Changing a minibinder against a bacterial IrrE N-terminal-like domain-containing protein

The starting design is a helical minibinder of 90 residues that cannot be placed reliably anywhere on its target, a bacterial IrrE N-terminal-like domain-containing protein. Every structure here is computed, and every outcome reflects a predicted interface rather than a measured affinity.

Target sequence: MKFTVKDERTESQITFFLGTSLKTCNTFAKKKLKIDNAFPDNTEDMEGLSYMFQGKAVVWIHHNNIGDSVKLYKILLHEILHCCFHFDSYWEDDEKPIKYDICVKSEANIIGFAEYFFGKTIEKIINHVKKKK

Starting binder sequence: VDEWPVNQILKHVRKETKDLMKEYKKEGNEKKYKKLEKLLKKVEETMEVGLEEALGNMDDLFEEFKKLAKGTEFDNIYDKLKKMLKAAKQ

Predicted structure:
Amino acid sequence: MKFTVKDERTESQITFFLGTSLKTCNTFAKKKLKIDNAFPDNTEDMEGLSYMFQGKAVVWIHHNNIGDSVKLYKILLHEILHCCFHFDSYWEDDEKPIKYDICVKSEANIIGFAEYFFGKTIEKIINHVKKKK
Amino acid sequence: VDEWPVNQILKHVRKETKDLMKEYKKEGNEKKYKKLEKLLKKVEETMEVGLEEALGNMDDLFEEFKKLAKGTEFDNIYDKLKKMLKAAKQ
């Protein structure tokens, strides 16, 4: 299962690969997102992976984790949170490296990104399950 | 209108303004560099005000950026900012 969630309000997006091969994910990332070598071959045993570049991200979930809804959503939340911290930091000052300094405004941004991307991801999964009926 | 997407749009304007300033500094265009310094200050001030005032400032900030970005590789940024703001208001 492959799908993209875009947030036009912030020009941010995540493309999800749920249970695909890692090669399929890397090929898309290189060709469509200009992300070279997102995930090395030796990471194929991971439960899930995320790679962030500018306003774009790719999330890959190992096929072994698709059949258990609780486990799937826990991994999705984990990887989506990595993306949210990156998106909050990416548009910061060039003179400051990307860092995970949480202040009141960063907390609101991270929660906002997480609500949006996690909520939209759940909608995509639910709609996919309905289509299989 | 949620405040957090407006904050993200303002962070976007700030970064693009700083990036354009770097290009004009490299080119030696002091006049446009100084104008962008003034715009940057307005953007940073807008990040500290309440949501309604911030929304009221947005169009003027975008228009100032558009004028200073004209003829540069930053020409497409205005349309992106307007699209983001339109989406945030829905």

Each round changes the parent, meaning the best design so far, and is judged against it.

1. What does E48R do in the binder's helix 2? Predicted affinity is lower. Neither the glutamate nor the arginine version has a dependable placement on the target, so contacts cannot explain the cost of reversing this charge. The starting design remains the parent.

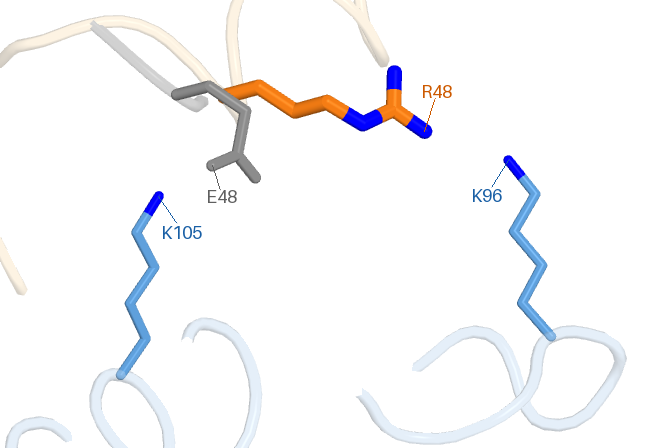
E48R is shown with the old side chain in gray, the new one in orange, and target Lys96 and Lys105 in blue. The close-ups each come from a single predicted structure, whose polar contacts are dashed; the text follows the consensus of the predictions, so the two can differ.

2. How does K22H+A88E fare, in helices 1 and 4? The pair underperforms in silico and is dropped. Both changes make the binder more negative, but its position on the target is still uncertain, and neither can be blamed individually.

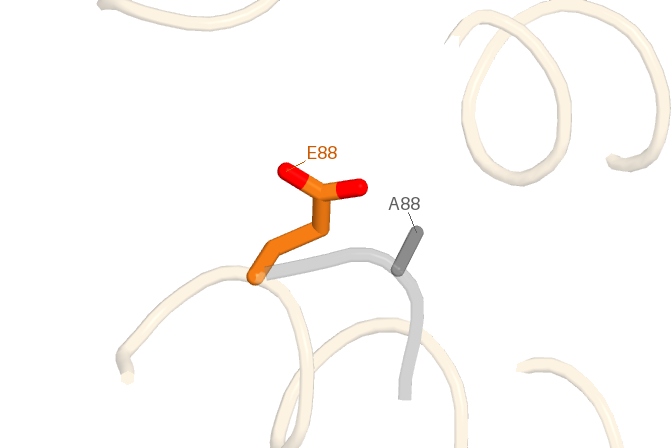
A88E is shown with the old binder laid onto the new pose and no target residue near enough to draw.

3. What comes of P5K, early in helix 1? Predicted binding is weaker. A flexible, charged lysine replaces a rigid proline, but with no trustworthy pose for either version, the reason stays open. The binder keeps Pro5.

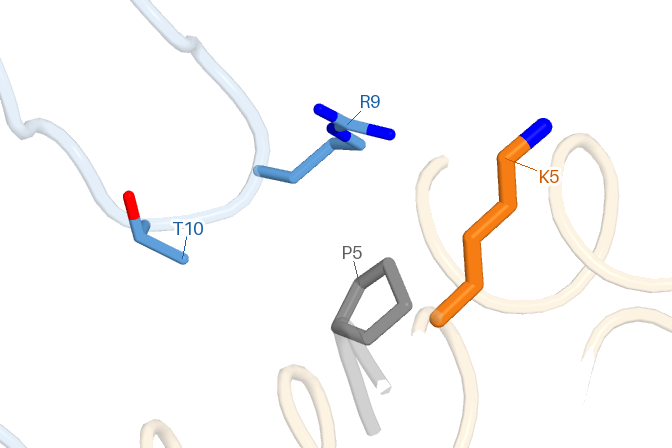
P5K is shown with target Arg9 and Thr10.

4. What happens with D19K, farther along helix 1? Predicted affinity is about the same. The parent has no settled pose, and in the variant the new lysine only grazes target Asp94, so the opposite charges seem to contribute little. The change is not kept.

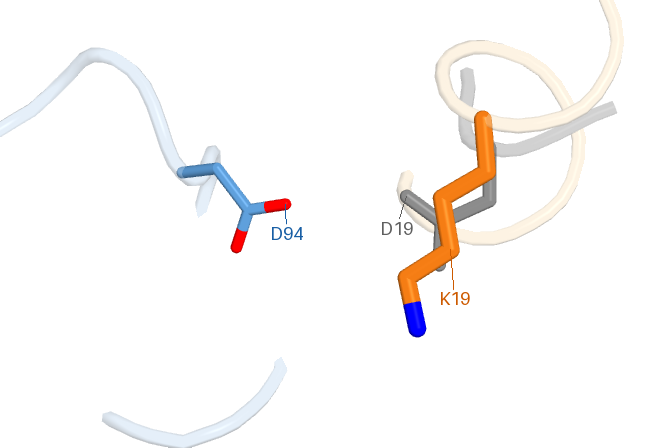
D19K is shown with target Asp94.

5. How does the design respond to M84Q in helix 4? Predicted binding is stronger. The methionine version could not be placed with confidence, whereas binder Gln84 hydrogen-bonds to the backbone of target Arg9 and rests against target Arg9 and Glu11. Glutamine has a similar reach to methionine but ends in a polar amide, which plausibly helps anchor the binder on this charged patch. The variant becomes the parent.

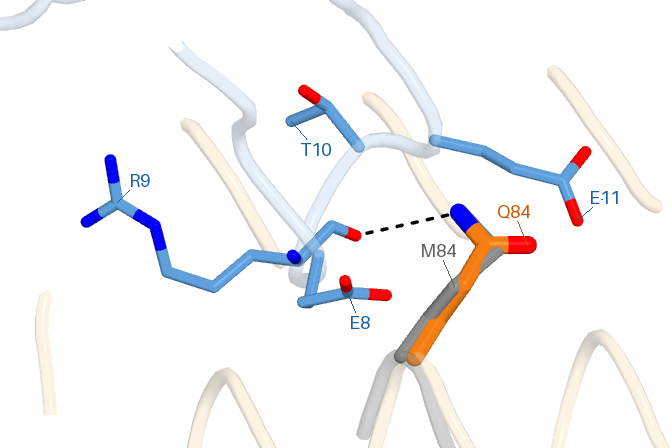
M84Q is shown with target Glu8, Arg9, Thr10 and Glu11.

6. What is the effect of H12R in helix 1? The predicted effect is positive, and the change is kept. Histidine lay against target Trp91, and arginine preserves that contact while adding a salt bridge to target Glu11. Its length and charge probably let it serve both partners. Elsewhere, binder Lys80 gains its own salt bridge to target Glu11, and binder Gln84 now meets target Thr10.

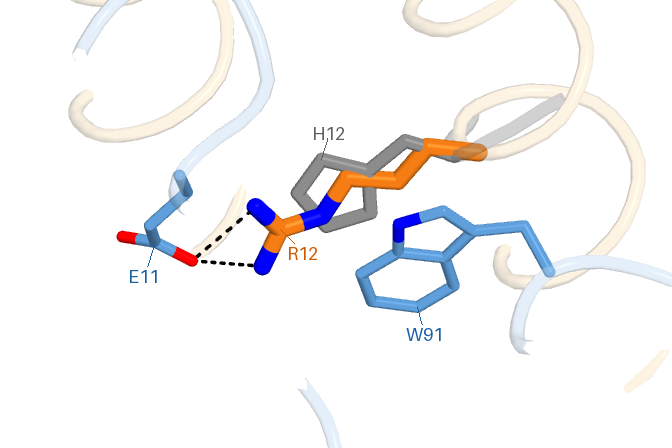
H12R is shown with target Glu11 and Trp91.

7. What does Q8Y+K80R do, in helices 1 and 4? It outperforms the parent in silico, and both changes carry forward. Like the glutamine before it, binder Tyr8 contacts target Thr10, Trp91 and Phe113 and hydrogen-bonds to the backbone of target Phe87. It also packs against that phenylalanine and trades a hydrogen bond with target Asn109 for one with Trp91. Binder Arg80 keeps the salt bridge to target Glu11 and adds packing there, while binder Glu16 comes to touch target Trp91. A ring at position 8 seems suited to its aromatic surroundings, but the gain cannot be assigned to either change alone.

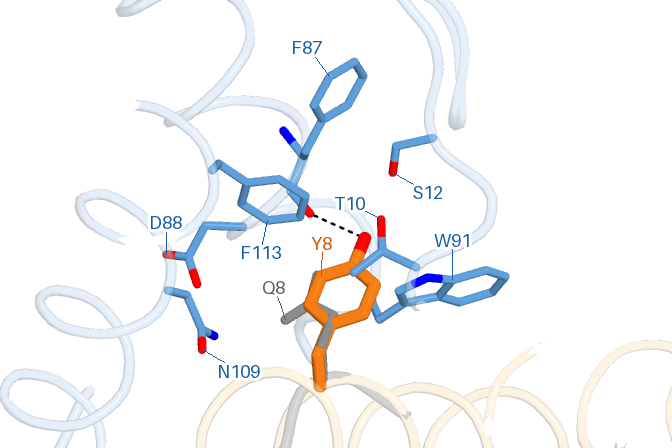
Q8Y is shown with target residues including Thr10, Phe87, Trp91, Asn109 and Phe113.

8. How does L61Q+Q84M fare, in helices 3 and 4? Predicted affinity is far lower, and the binder no longer has a reliable pose. Binder Leu61 had no consistent target contact, though a polar replacement might disturb the binder's own packing. Methionine at 84 removes the amide that bonded to the backbone of target Arg9. Round 5 makes that loss a reasonable suspect, but the two changes are not separated here. Both are discarded.

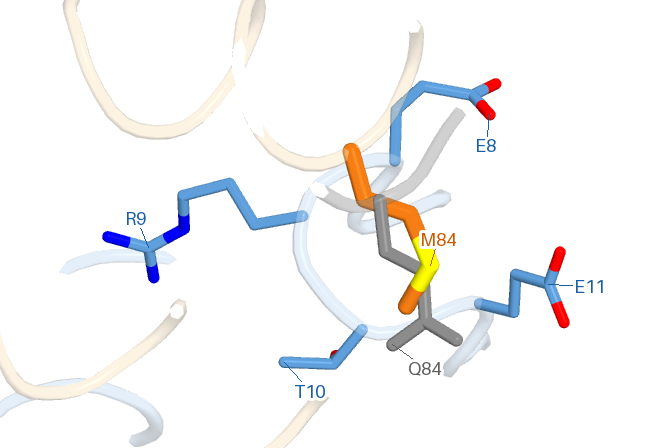
Q84M is shown with target Glu8, Arg9, Thr10 and Glu11.

9. What comes of M47Q in helix 2? Predicted affinity is higher, making this the new parent. Both residues hydrogen-bond to target Lys105 through their own backbone, so the local contact does not explain the gain. Binder Arg14 acquires a salt bridge with target Asp93, which may point to an indirect effect.

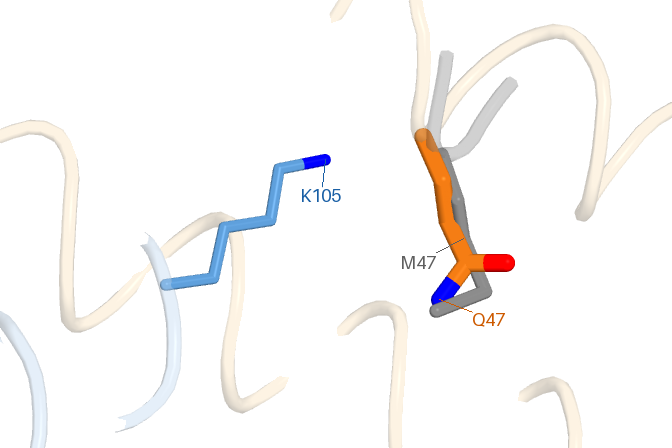
M47Q is shown with target Lys105.

10. What happens with K18L in helix 1? Predicted binding is stronger, and the leucine stays. The lysine's salt bridge to target Asp93 is gone, but leucine still lies against that residue and also reaches target Lys96. Binder Arg14 exchanges its own Asp93 salt bridge for a hydrogen bond to the backbone of target Lys96, and both it and binder Lys11 now contact target Ile98. A closer fit along this target loop appears to outweigh the lost charge pairs, which are often worth little when exposed to water.

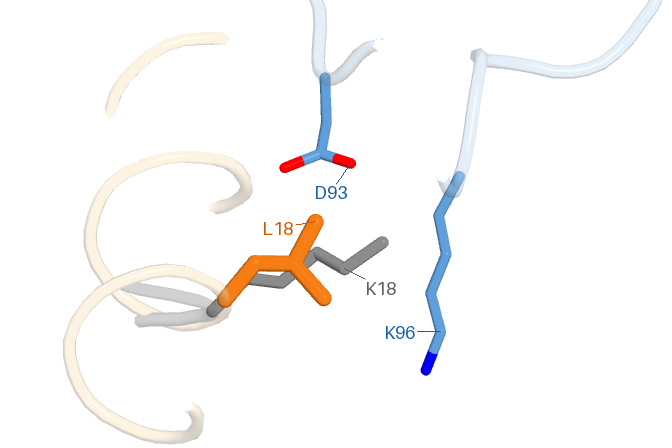
K18L is shown with target Asp93 and Lys96.

11. How does the design respond to R12Y in helix 1? The predicted effect is strongly negative, and the binder's placement becomes uncertain. Arginine both paired with target Glu11 and leaned on target Trp91. Tyrosine could offer packing but no positive charge. Since histidine also did less well here, a long cationic side chain is probably what matters. The parent keeps Arg12.

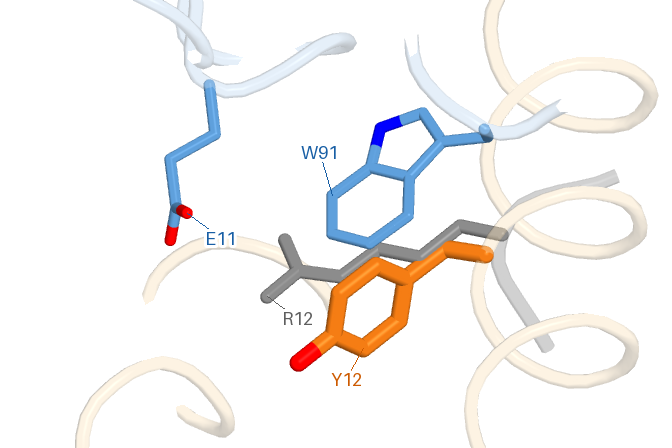
R12Y is shown with target Glu11 and Trp91, with the variant laid onto the parent's pose.

12. What is the effect of Y8F in helix 1? Predicted binding is essentially unchanged. Phenylalanine still sits against target Thr10, Trp91 and Phe113, but lacks the tyrosine's contacts with target Phe87 and its hydrogen bond to Trp91. This suggests that the ring does most of the work, perhaps because the hydroxyl's bonds merely replace ones it would make with water. The parent retains Tyr8.

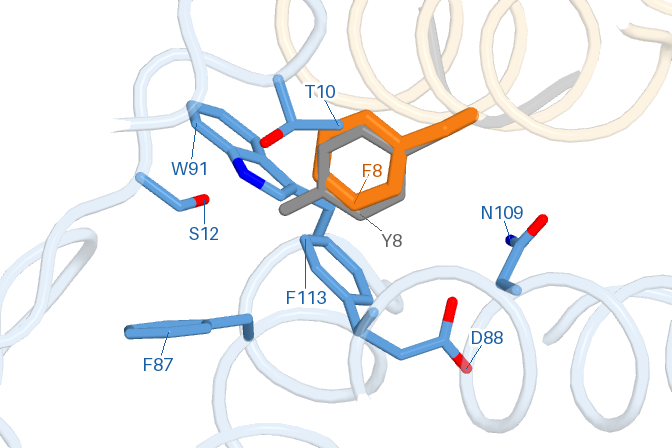
Y8F is shown with target residues including Thr10, Phe87, Trp91 and Phe113.

13. What does N7Y do in helix 1? It underperforms in silico and is set aside. Asparagine fitted against target Lys105, whereas tyrosine hardly brushes it, and the backbone of binder Gln47 loses its hydrogen bond to the same lysine. The bulky ring may fit this spot poorly enough to unsettle both contacts.

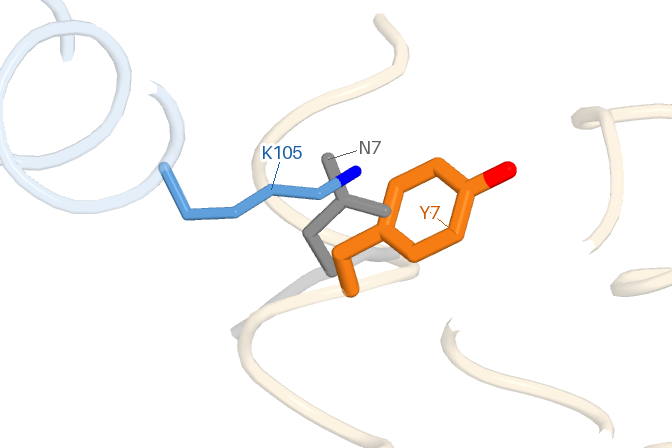
N7Y is shown with target Lys105.

14. What comes of Q84E in helix 4? Predicted binding is much weaker, with no dependable pose remaining. Glutamate has nearly the shape of glutamine, but it cannot donate a hydrogen bond to the backbone of target Arg9, and it would put a negative charge beside target Glu11. Together with the methionine result, this suggests a need for a neutral hydrogen-bond donor. The binder keeps Gln84.

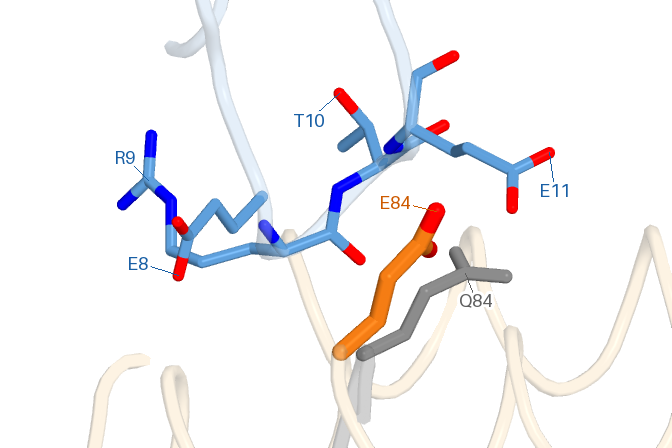
Q84E is shown with target Glu8, Arg9, Thr10 and Glu11, with the variant laid onto the parent's pose.

15. How does K11R+D19E fare in helix 1? The predicted effect is negative, although both charges are conserved. Binder Arg11 keeps the lysine's salt bridges to target Asp88 and Glu92 but loses touch with target Ile98. Binder Asp19 sat near the like-charged target Asp93, while Glu19 makes no lasting contact. Binder Lys22 also loses its salt bridges to target Asp93 and Glu95. These losses may outweigh any relief from repulsion, though which change causes them is unresolved. Neither is kept.

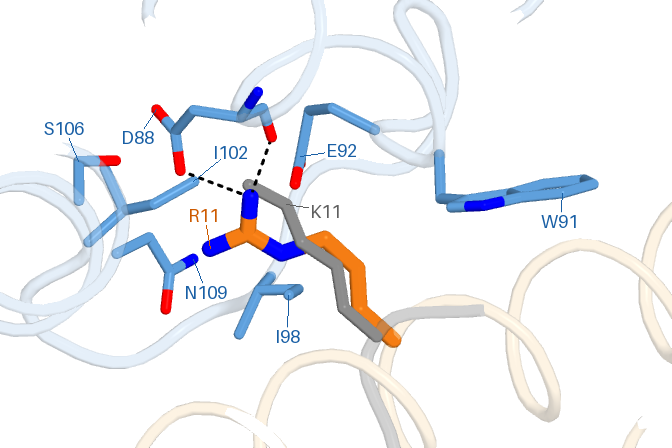
K11R is shown with target residues including Asp88, Trp91, Glu92 and Ile98.

16. What happens with W4Y in helix 1? Predicted affinity is far lower, and the parent stands. Tryptophan covered target Thr10, Ala108, Asn109, Gly112 and Phe113. The smaller tyrosine loses Ala108 and hydrogen-bonds to target Asp7 and Arg9. Other polar contacts appear, including a salt bridge from binder Asp2 to target Arg9, but binder Tyr8 lets go of target Phe87 and binder Lys11 leaves target Trp91. The broad indole probably seats the helix in a way that extra polar bonds cannot replace.

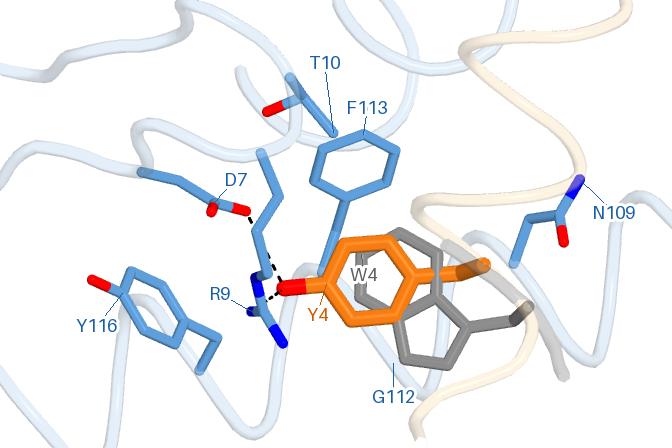
W4Y is shown with target residues including Asp7, Arg9, Thr10, Asn109, Gly112 and Phe113.

The best design overall is the one from round 10, carrying Q8Y+H12R+K18L+M47Q+K80R+M84Q. Its predicted binding is far stronger than that of the start, and its interface is modelled with confidence.

Final binder sequence: VDEWPVNYILKRVRKETLDLMKEYKKEGNEKKYKKLEKLLKKVEETQEVGLEEALGNMDDLFEEFKKLAKGTEFDNIYDRLKKQLKAAKQ

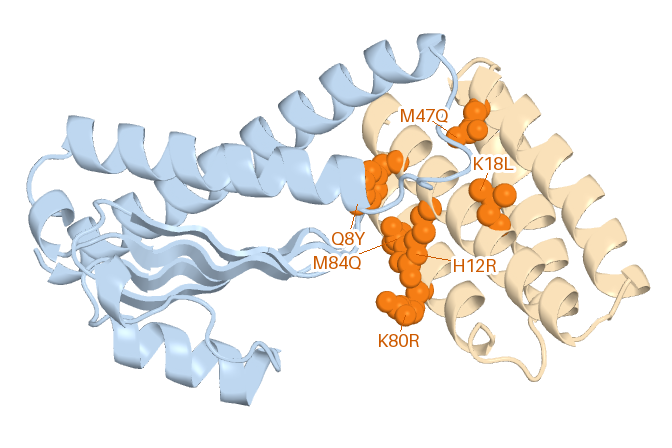
The final complex is shown with the target in pale blue, the binder in pale orange, and side chains that differ from the start as orange spheres.

What, then, does this target want from a binder? The predictions favor an interface carried mainly by helix 1, with tryptophan at binder position 4 against the target helix around Gly112 and Phe113, and either tyrosine or phenylalanine at position 8 beside target Trp91. They favor positive side chains facing the target's acids: binder Lys11 for Asp88 and Glu92, and binder Arg12 for Glu11. Binder Lys15 and Lys22 also pair with target Asp93, though neither is tested alone. At binder position 18, leucine packing against the target loop is preferred to another salt bridge.

Helix 4 adds a second modelled anchor, where the neutral amide of binder Gln84 bonds to the target backbone and binder Arg80 pairs with target Glu11. In helix 2, glutamine is preferred to methionine at position 47, for reasons that are unclear. The predictions argue against tyrosine at binder positions 4, 7 or 12, against methionine or glutamate at 84, and against making K11R+D19E together.